# A nanobody against a bacterial Hpt domain: what each mutation did

The target was an Hpt domain-containing protein from the bacterium Catenulispora. Hpt domains are small helical modules that relay phosphoryl groups in bacterial signalling.

Target sequence: MAREEPSEIGDEPVSRAHLSRMRAEVGDATLHRYAQAYLDLLPERLDRIGRAISAADAAEAERVIVDLQVSSRMLGTRRLAAALTELESSVHAGLLPSTVQFARVRTEARLVAEVVREAMDDGPRSHGPGP

The binder was a nanobody, a single antibody domain that makes contact mainly through its CDR loops.

Starting binder sequence: QVQLVETGGGSVQAGDSLTLSCAASERTDSAYVLGWYRQVPGKEREPVAALILVLGVTNYADSVEGRFTISRDNAKNTMYLRMSSLKPEDTAVYYCAAFRFSSSGDFYFYWGQGTQVTVSS

Predicted starting complex, target first:
Amino acid sequence: MAREEPSEIGDEPVSRAHLSRMRAEVGDATLHRYAQAYLDLLPERLDRIGRAISAADAAEAERVIVDLQVSSRMLGTRRLAAALTELESSVHAGLLPSTVQFARVRTEARLVAEVVREAMDDGPRSHGPGP
Amino acid sequence: QVQLVETGGGSVQAGDSLTLSCAASERTDSAYVLGWYRQVPGKEREPVAALILVLGVTNYADSVEGRFTISRDNAKNTMYLRMSSLKPEDTAVYYCAAFRFSSSGDFYFYWGQGTQVTVSS
Repeated sequence: MAREEPSEIGDEPVSRAHLSRMRAEVGDATLHRYAQAYLDLLPERLDRIGRAISAADAAEAERVIVDLQVSSRMLGTRRLAAALTELESSVHAGLLPSTVQFARVRTEARLVAEVVREAMDDGPRSHGPGP
Repeated sequence: QVQLVETGGGSVQAGDSLTLSCAASERTDSAYVLGWYRQVPGKEREPVAALILVLGVTNYADSVEGRFTISRDNAKNTMYLRMSSLKPEDTAVYYCAAFRFSSSGDFYFYWGQGTQVTVSS
């Protein structure tokens, strides 16, 4: 079959189960600080990737892509991380494949940002009906 | 495989300061979250502080915030925990830790051997 391999990647932009596991491992405060810092840096990181692609600076593009992959994976954003892996490969294939794949990365990043913001606002006990 | 070694533990008086060090046998790349945990006999090991390398972010347990500071010397592959205004409640074995997710989604967690901190009233 010529399709992408069946993926362990779920349909959701962000795995809620993964966020729960991260919260259990590193604590709620660490997760919230991680998520906020991730969201704050995301526009700049995407802009740097776009500029590196336009400049044909594969080394710079790869460096920022890898950092974004790593930080995205920690939050359970496997779709975005996978799109970034494909973008990394496309950087070596040329400008046109890179530009097309980067548009997909931007779409996935927007969805991730939306869901991550929601998940951090909806902390289980702190957002329930009053005591 | 990363090996972690703590040093700097000891006995001090309440109100004193102490700095713990954690040397890593290999470079911990930016995919790692580095941290300190502590364990009182009869209790579960609890998180104290964390450093998220890829984002440059730190976090602290409520009980130590404002008193403890985590930092790293990248050139020496060494993480530190500066502990000030120590209280008897801070008495514990302190462990450094490093964890990450791999590209395949596997979770890796490495522990140091632990170093005793004792704070007398």

Residues are counted straight along each chain as shown, not by an antibody numbering scheme. All the structures and all the outcomes here were computed, not measured, so a laboratory test could tell a different story.

The site lay mostly on the target's helices. At one end, the target's Y34, A37, Y38 and L41 made a largely hydrophobic patch, with R45, D67, V70 and S71 beside it. The binder's CDR2 sat there, through I52, V54 and L55. At the other end were the target's H18, E25, V26, R73 and M74, met by CDR3 through F99, F101, S103 and F107. Each trial changed one or two binder residues and was compared with the baseline, the best design so far.

## Trial 1: position 55

The first mutation was L to R at position 55, in CDR2. L55 had rested against the target's Y34, A37, Y38, L41 and S71. Predicted affinity fell sharply, and the baseline stayed as it was. The model could not place R55 reliably. The likely reason is that arginine brought a charge to a patch that is mostly hydrophobic.

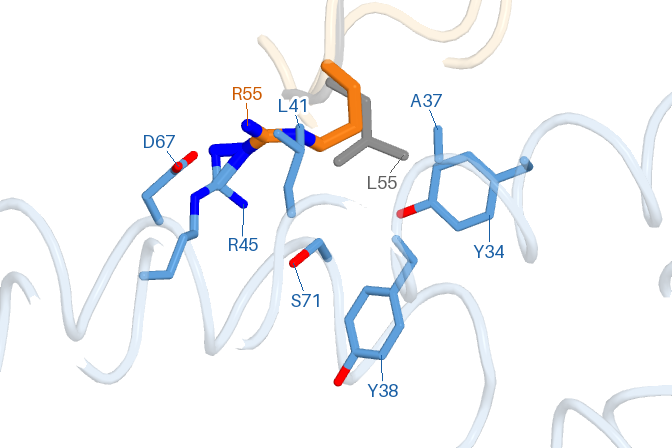
L to R at position 55, with the old side chain in gray, the new one in orange and the target's residues, including Y34, A37, Y38 and L41, in blue. Each close-up shows one of several predicted models, with close polar atoms joined by dashes; the text counts only contacts that most of the models share.

## Trial 2: position 103

Next came S to G at position 103, in CDR3, where S103 had packed against the target's R73. The modelled interaction got weaker, though not drastically, and the mutation was dropped. G103 had no dependable position in the model. Glycine has no side chain to offer R73, which may be why.

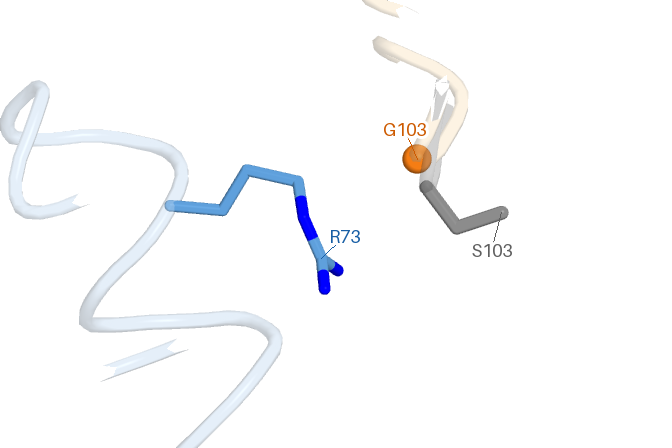
S to G at position 103, laid onto the earlier design's pose, with the target's R73.

## Trial 3: position 57

This trial tried V to T at position 57, in CDR2. V57 had made only slight contact with the target's A37. Predicted affinity dropped a long way, so V57 stayed. T57 could not be placed with confidence. Threonine is close to valine in size but more polar, yet so slight a contact does not explain so large a loss.

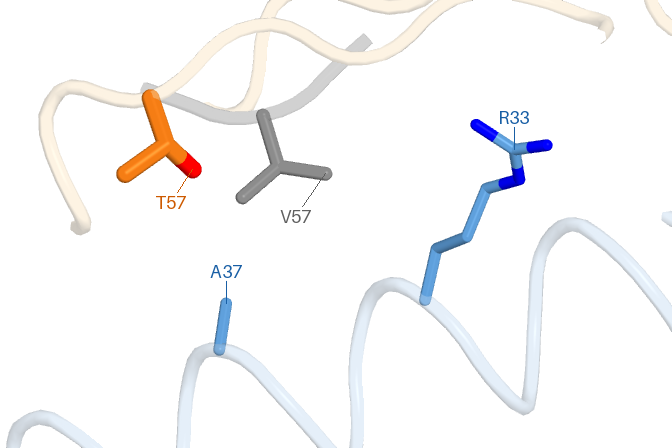
V to T at position 57, with the target's R33 and A37.

## Trial 4: positions 59 and 102

Two mutations went in together: N to H at position 59, in CDR2, and S to Y at position 102, in CDR3. N59 had no steady contact with the target, and S102 only grazed the target's R73. The modelled interaction became much weaker, and neither change was kept. Neither new side chain settled into a trustworthy position. The earlier contacts do not explain the drop, and the trial cannot say which mutation caused it.

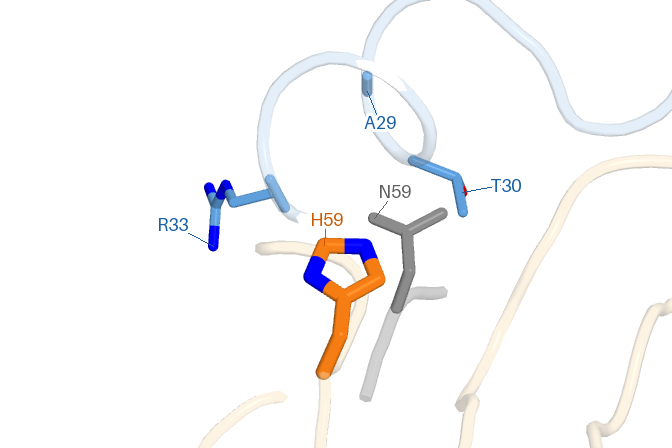
N to H at position 59, with the target's A29, T30 and R33.

## Trial 5: position 101

Here the mutation was F to V at position 101, in CDR3, where F101 had packed on the target's H18 and M74. Predicted affinity rose by a large margin, and V101 joined the baseline. V101 still met both H18 and M74. Elsewhere, A50 now reached the target's T30, V57 packed on A37, and F107 exchanged E25 for H18. Perhaps the smaller valine, still hydrophobic, gave its neighbours room to settle.

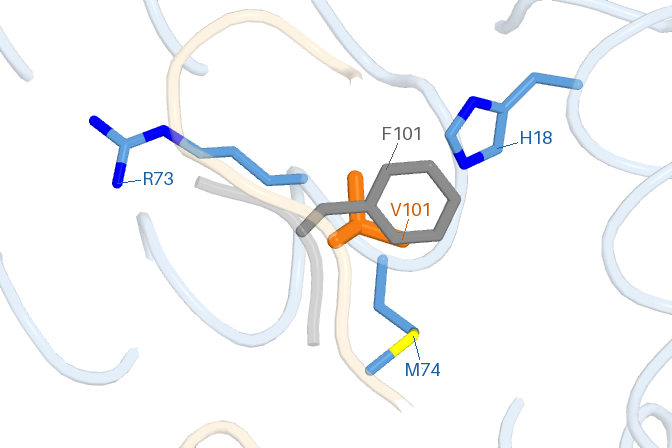
F to V at position 101, with the target's H18, R73 and M74.

## Trial 6: position 109

The mutation was F to M at position 109, near the end of CDR3. F109 had packed on the target's E25. The modelled interaction got stronger, and M109 was carried forward alongside V101. Yet M109 made less contact with E25 than F109 had, so the direct contacts do not explain the gain.

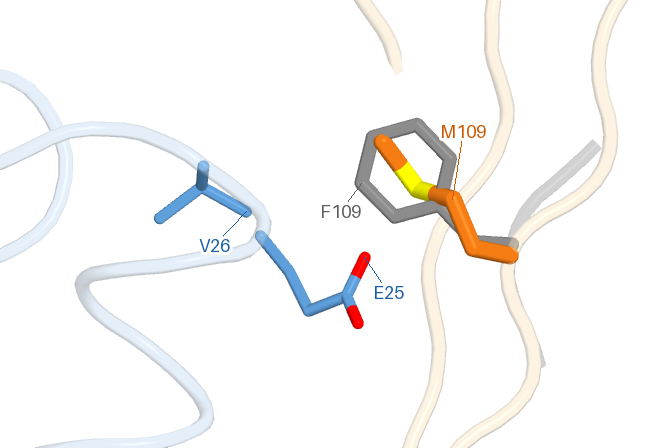
F to M at position 109, with the target's E25 and V26.

## Trial 7: positions 52 and 99

This pair was I to K at position 52, in CDR2, and F to Y at position 99, in CDR3. I52 had packed on the target's R33 and Y34, and F99 on M22, E25, V26 and M74. Predicted affinity fell steeply, and the baseline held. The model gave no reliable position for either new residue. K52 would have put a positive charge near the target's R33, also positive, which may have hurt, but the effect of F99Y cannot be separated from it.

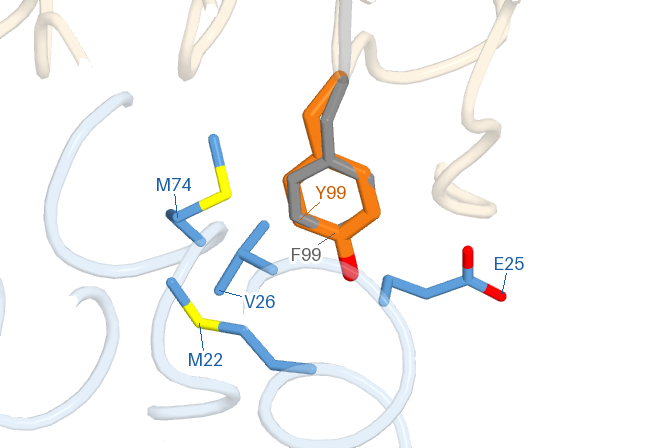
F to Y at position 99, laid onto the earlier design's pose, with the target's M22, E25, V26 and M74.

## Trial 8: position 57 again

Position 57 came back with V to L. In the current baseline, V57 packed on the target's R33 and A37. The modelled interaction weakened, by a moderate amount, and V57 was retained. L57 kept both contacts, and N59 gained a hydrogen bond to the target's T30. But V54 lost S71, and L55 lost A37 and Y38. The bulkier leucine may have pushed its neighbours out of place.

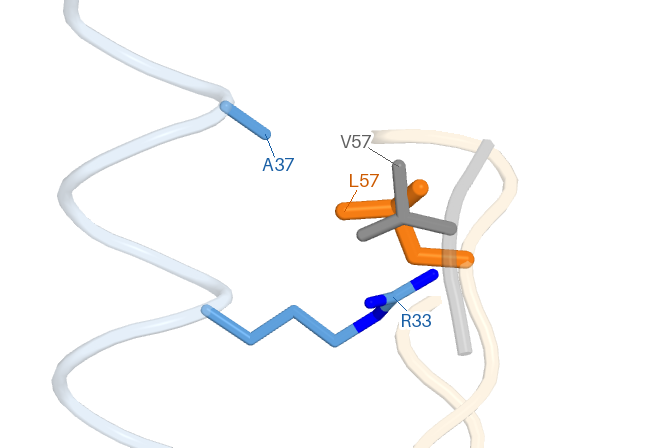
V to L at position 57, with the target's R33 and A37.

## Trial 9: positions 99 and 107

Two CDR3 mutations were paired: F to I at position 99 and F to Y at position 107. F99 had packed on the target's M22, E25, V26 and M74, and F107 on H18, R21, M22 and E25. Predicted affinity went down sharply, and both changes were set aside. I99 kept only V26. Y107 kept all its contacts, added M74, and formed a side-chain hydrogen bond to M74's backbone. Since the losses were at position 99, I99 is the likelier culprit, though the pair was not separated.

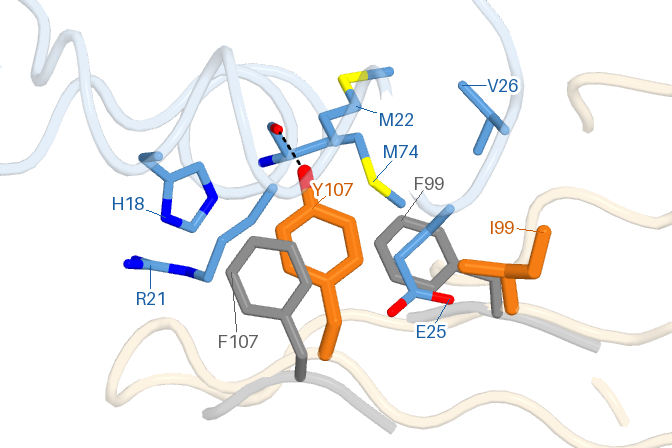
F to I at position 99 and F to Y at position 107, with the target's H18, R21, M22, E25, V26 and M74.

## Trial 10: positions 52 and 55

Here I to L at position 52 was joined with L to R at position 55, both in CDR2. I52 had packed on the target's R33 and Y34, and L55 on Y34, A37, Y38 and L41. The modelled interaction was far weaker, and the baseline did not change. Neither new side chain had a dependable position. R55 had already brought a sharp predicted loss on its own, so its charge probably mattered again. What L52 contributed is unknown.

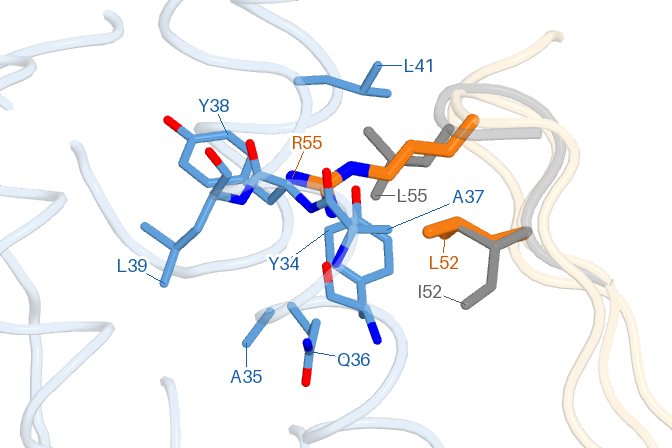
L to R at position 55 and I to L at position 52, laid onto the earlier design's pose, with target residues including Y34, A37, Y38 and L41.

## Trial 11: positions 55 and 107

This trial combined L to F at position 55 with F to Y at position 107. L55 had packed on the target's Y34, A37, Y38 and L41, and F107 on H18, R21, M22 and E25. Predicted affinity rose plainly, and both mutations entered the baseline.

F55 kept its contacts and added S71. Y107 gave up E25, packed on M74, and made side-chain hydrogen bonds to the backbones of H18 and M74. Around them, I52 gained T30, V54 gained Y34, and S103's backbone hydrogen-bonded to R73. In exchange, V54 lost V70 and its backbone hydrogen bond to the target's R45, and V57 lost A37. Phenylalanine's larger hydrophobic surface and tyrosine's added hydroxyl could each have helped, but the credit cannot be divided.

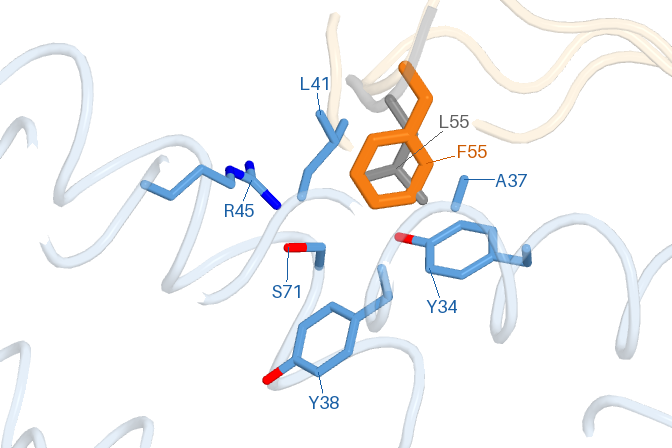
L to F at position 55, with the target's Y34, A37, Y38, L41, R45 and S71.

## Trial 12: position 58

The mutation was T to S at position 58, in CDR2. T58 used its backbone to hydrogen-bond to the target's R33. Predicted affinity hardly moved, and T58 stayed. S58 made the same bond. That fits the chemistry, since a backbone bond need not depend on which of two small polar side chains is present.

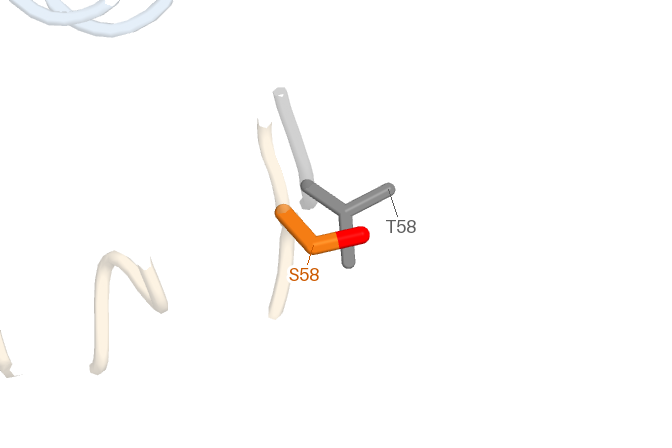
T to S at position 58, where no target residue is close enough to be drawn.

## Trial 13: positions 99 and 103

Two glutamates were introduced in CDR3: F to E at position 99 and S to E at position 103. F99 had packed on the target's M22, E25, V26 and M74, while S103's backbone hydrogen-bonded to R73. The modelled interaction weakened severely, and neither mutation was kept. The model could place neither glutamate reliably. E99 would have brought a negative charge close to the target's own E25, a plausible cause, though E103 may have contributed.

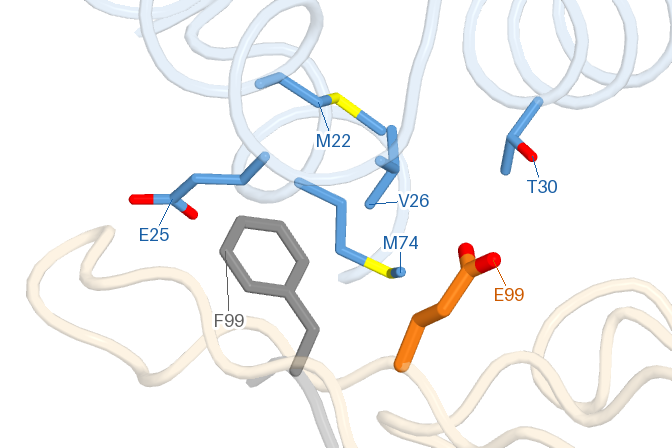
F to E at position 99, with the target's M22, E25, V26, T30 and M74.

## Trial 14: position 54

At position 54, in CDR2, the mutation was V to I. V54 had packed on the target's Y34 and S71. Predicted affinity was essentially unchanged, and V54 remained. I54 kept both contacts and added D67 and V70, but the extra contact brought no clear predicted benefit. The two side chains are both hydrophobic and close in size, which may be why they scored alike.

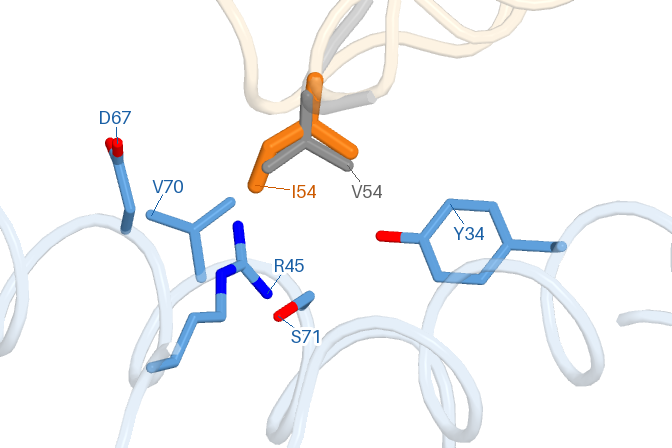
V to I at position 54, with the target's Y34, R45, D67, V70 and S71.

## Trial 15: position 102

Position 102 returned, this time with S to K. S102 had only brushed the target's R73. The modelled interaction stayed about as strong as before, and the baseline was left alone. K102 touched R73 just as lightly. With so little contact, the added charge probably had little to act on.

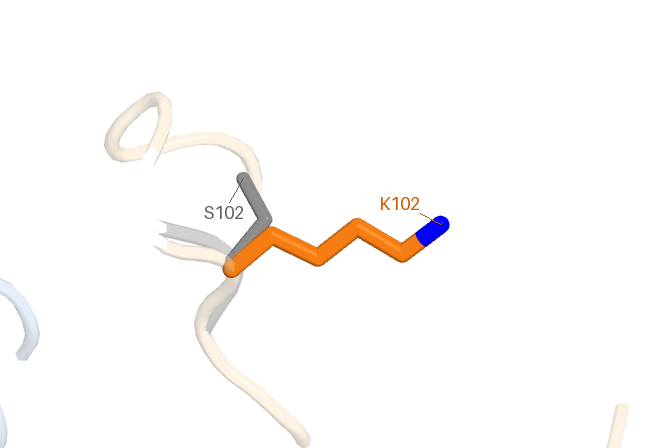
S to K at position 102, where no target residue is close enough to be drawn.

## Trial 16: positions 31 and 107

This pair was A to S at position 31, in CDR1, and Y to F at position 107. A31 had lightly touched the target's V70 and M74. Y107 had packed on H18, R21, M22 and M74 and hydrogen-bonded to the backbones of H18 and M74. Predicted affinity came out level, and the baseline stayed.

S31 packed on V70. F107 lost both hydrogen bonds and M74 but regained E25. V101 gained H18, and S103 packed on R73 in place of its backbone bond. I52 lost T30, and G105 lost a backbone hydrogen bond to H18. The gains and losses may have cancelled out.

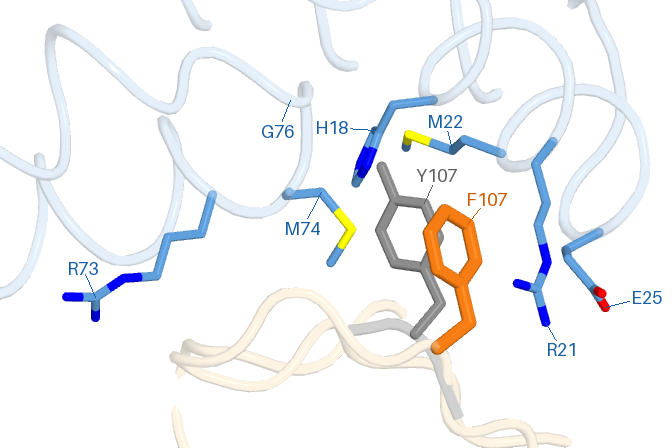
Y to F at position 107, with target residues including H18, R21, M22, E25 and M74.

## Trial 17: position 55 again

The mutation was F to W at position 55. F55 had packed on the target's Y34, A37, Y38, L41 and S71. The modelled interaction was neither clearly stronger nor clearly weaker, and F55 was kept. W55 held all five contacts, while I52 lost T30 and V54 lost S71. Both side chains are large and aromatic, which probably explains the similar result.

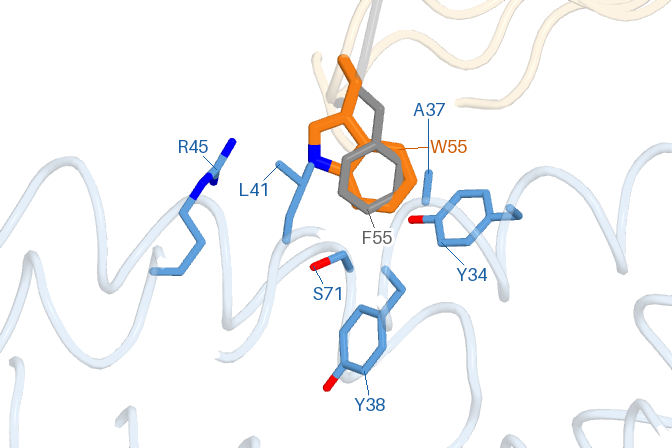
F to W at position 55, with the target's Y34, A37, Y38, L41, R45 and S71.

## The final design

The best design overall was the baseline set in trial 11. It carried four mutations: F101V, F109M, L55F and F107Y. Its predicted affinity was far above that of the starting binder.

Final binder sequence: QVQLVETGGGSVQAGDSLTLSCAASERTDSAYVLGWYRQVPGKEREPVAALILVFGVTNYADSVEGRFTISRDNAKNTMYLRMSSLKPEDTAVYYCAAFRVSSSGDYYMYWGQGTQVTVSS

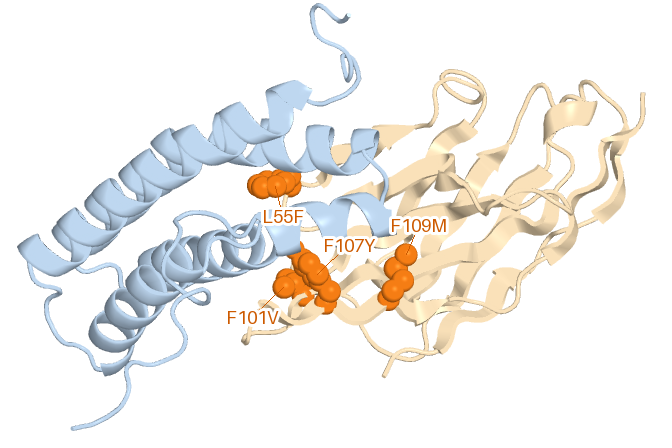
The whole final complex, with the target in pale blue, the binder in pale orange, and the side chains that differ from the start as orange spheres.

## What this target wants from a binder

The predictions favored a large hydrophobic side chain at position 55, against the target's Y34, A37, Y38 and L41. Phenylalanine and tryptophan came out about equal, and arginine led to a sharp drop both times. Beside it, valine suited position 57 better than threonine or leucine, while position 54 accepted valine or isoleucine. I52 is best kept: lysine and leucine there both appeared in much weaker designs, though always with a second mutation.

In CDR3, the predictions favored phenylalanine at position 99, facing M22, E25, V26 and M74. Tyrosine, isoleucine and glutamate all came with steep losses, again always in pairs. Position 107 wanted an aromatic residue. Tyrosine's hydrogen bonds to H18 and M74 looked attractive, but phenylalanine did about as well when paired with A31S. Valine at position 101 and methionine at position 109 each improved the prediction alone, the latter for reasons the contacts do not show. Serine at position 103 was preferred to glycine.

What to avoid, on these predictions, is charge in the hydrophobic contacts, above all at position 55. At the edge, position 102 tolerated lysine, and position 58 tolerated serine while its backbone kept hold of R33.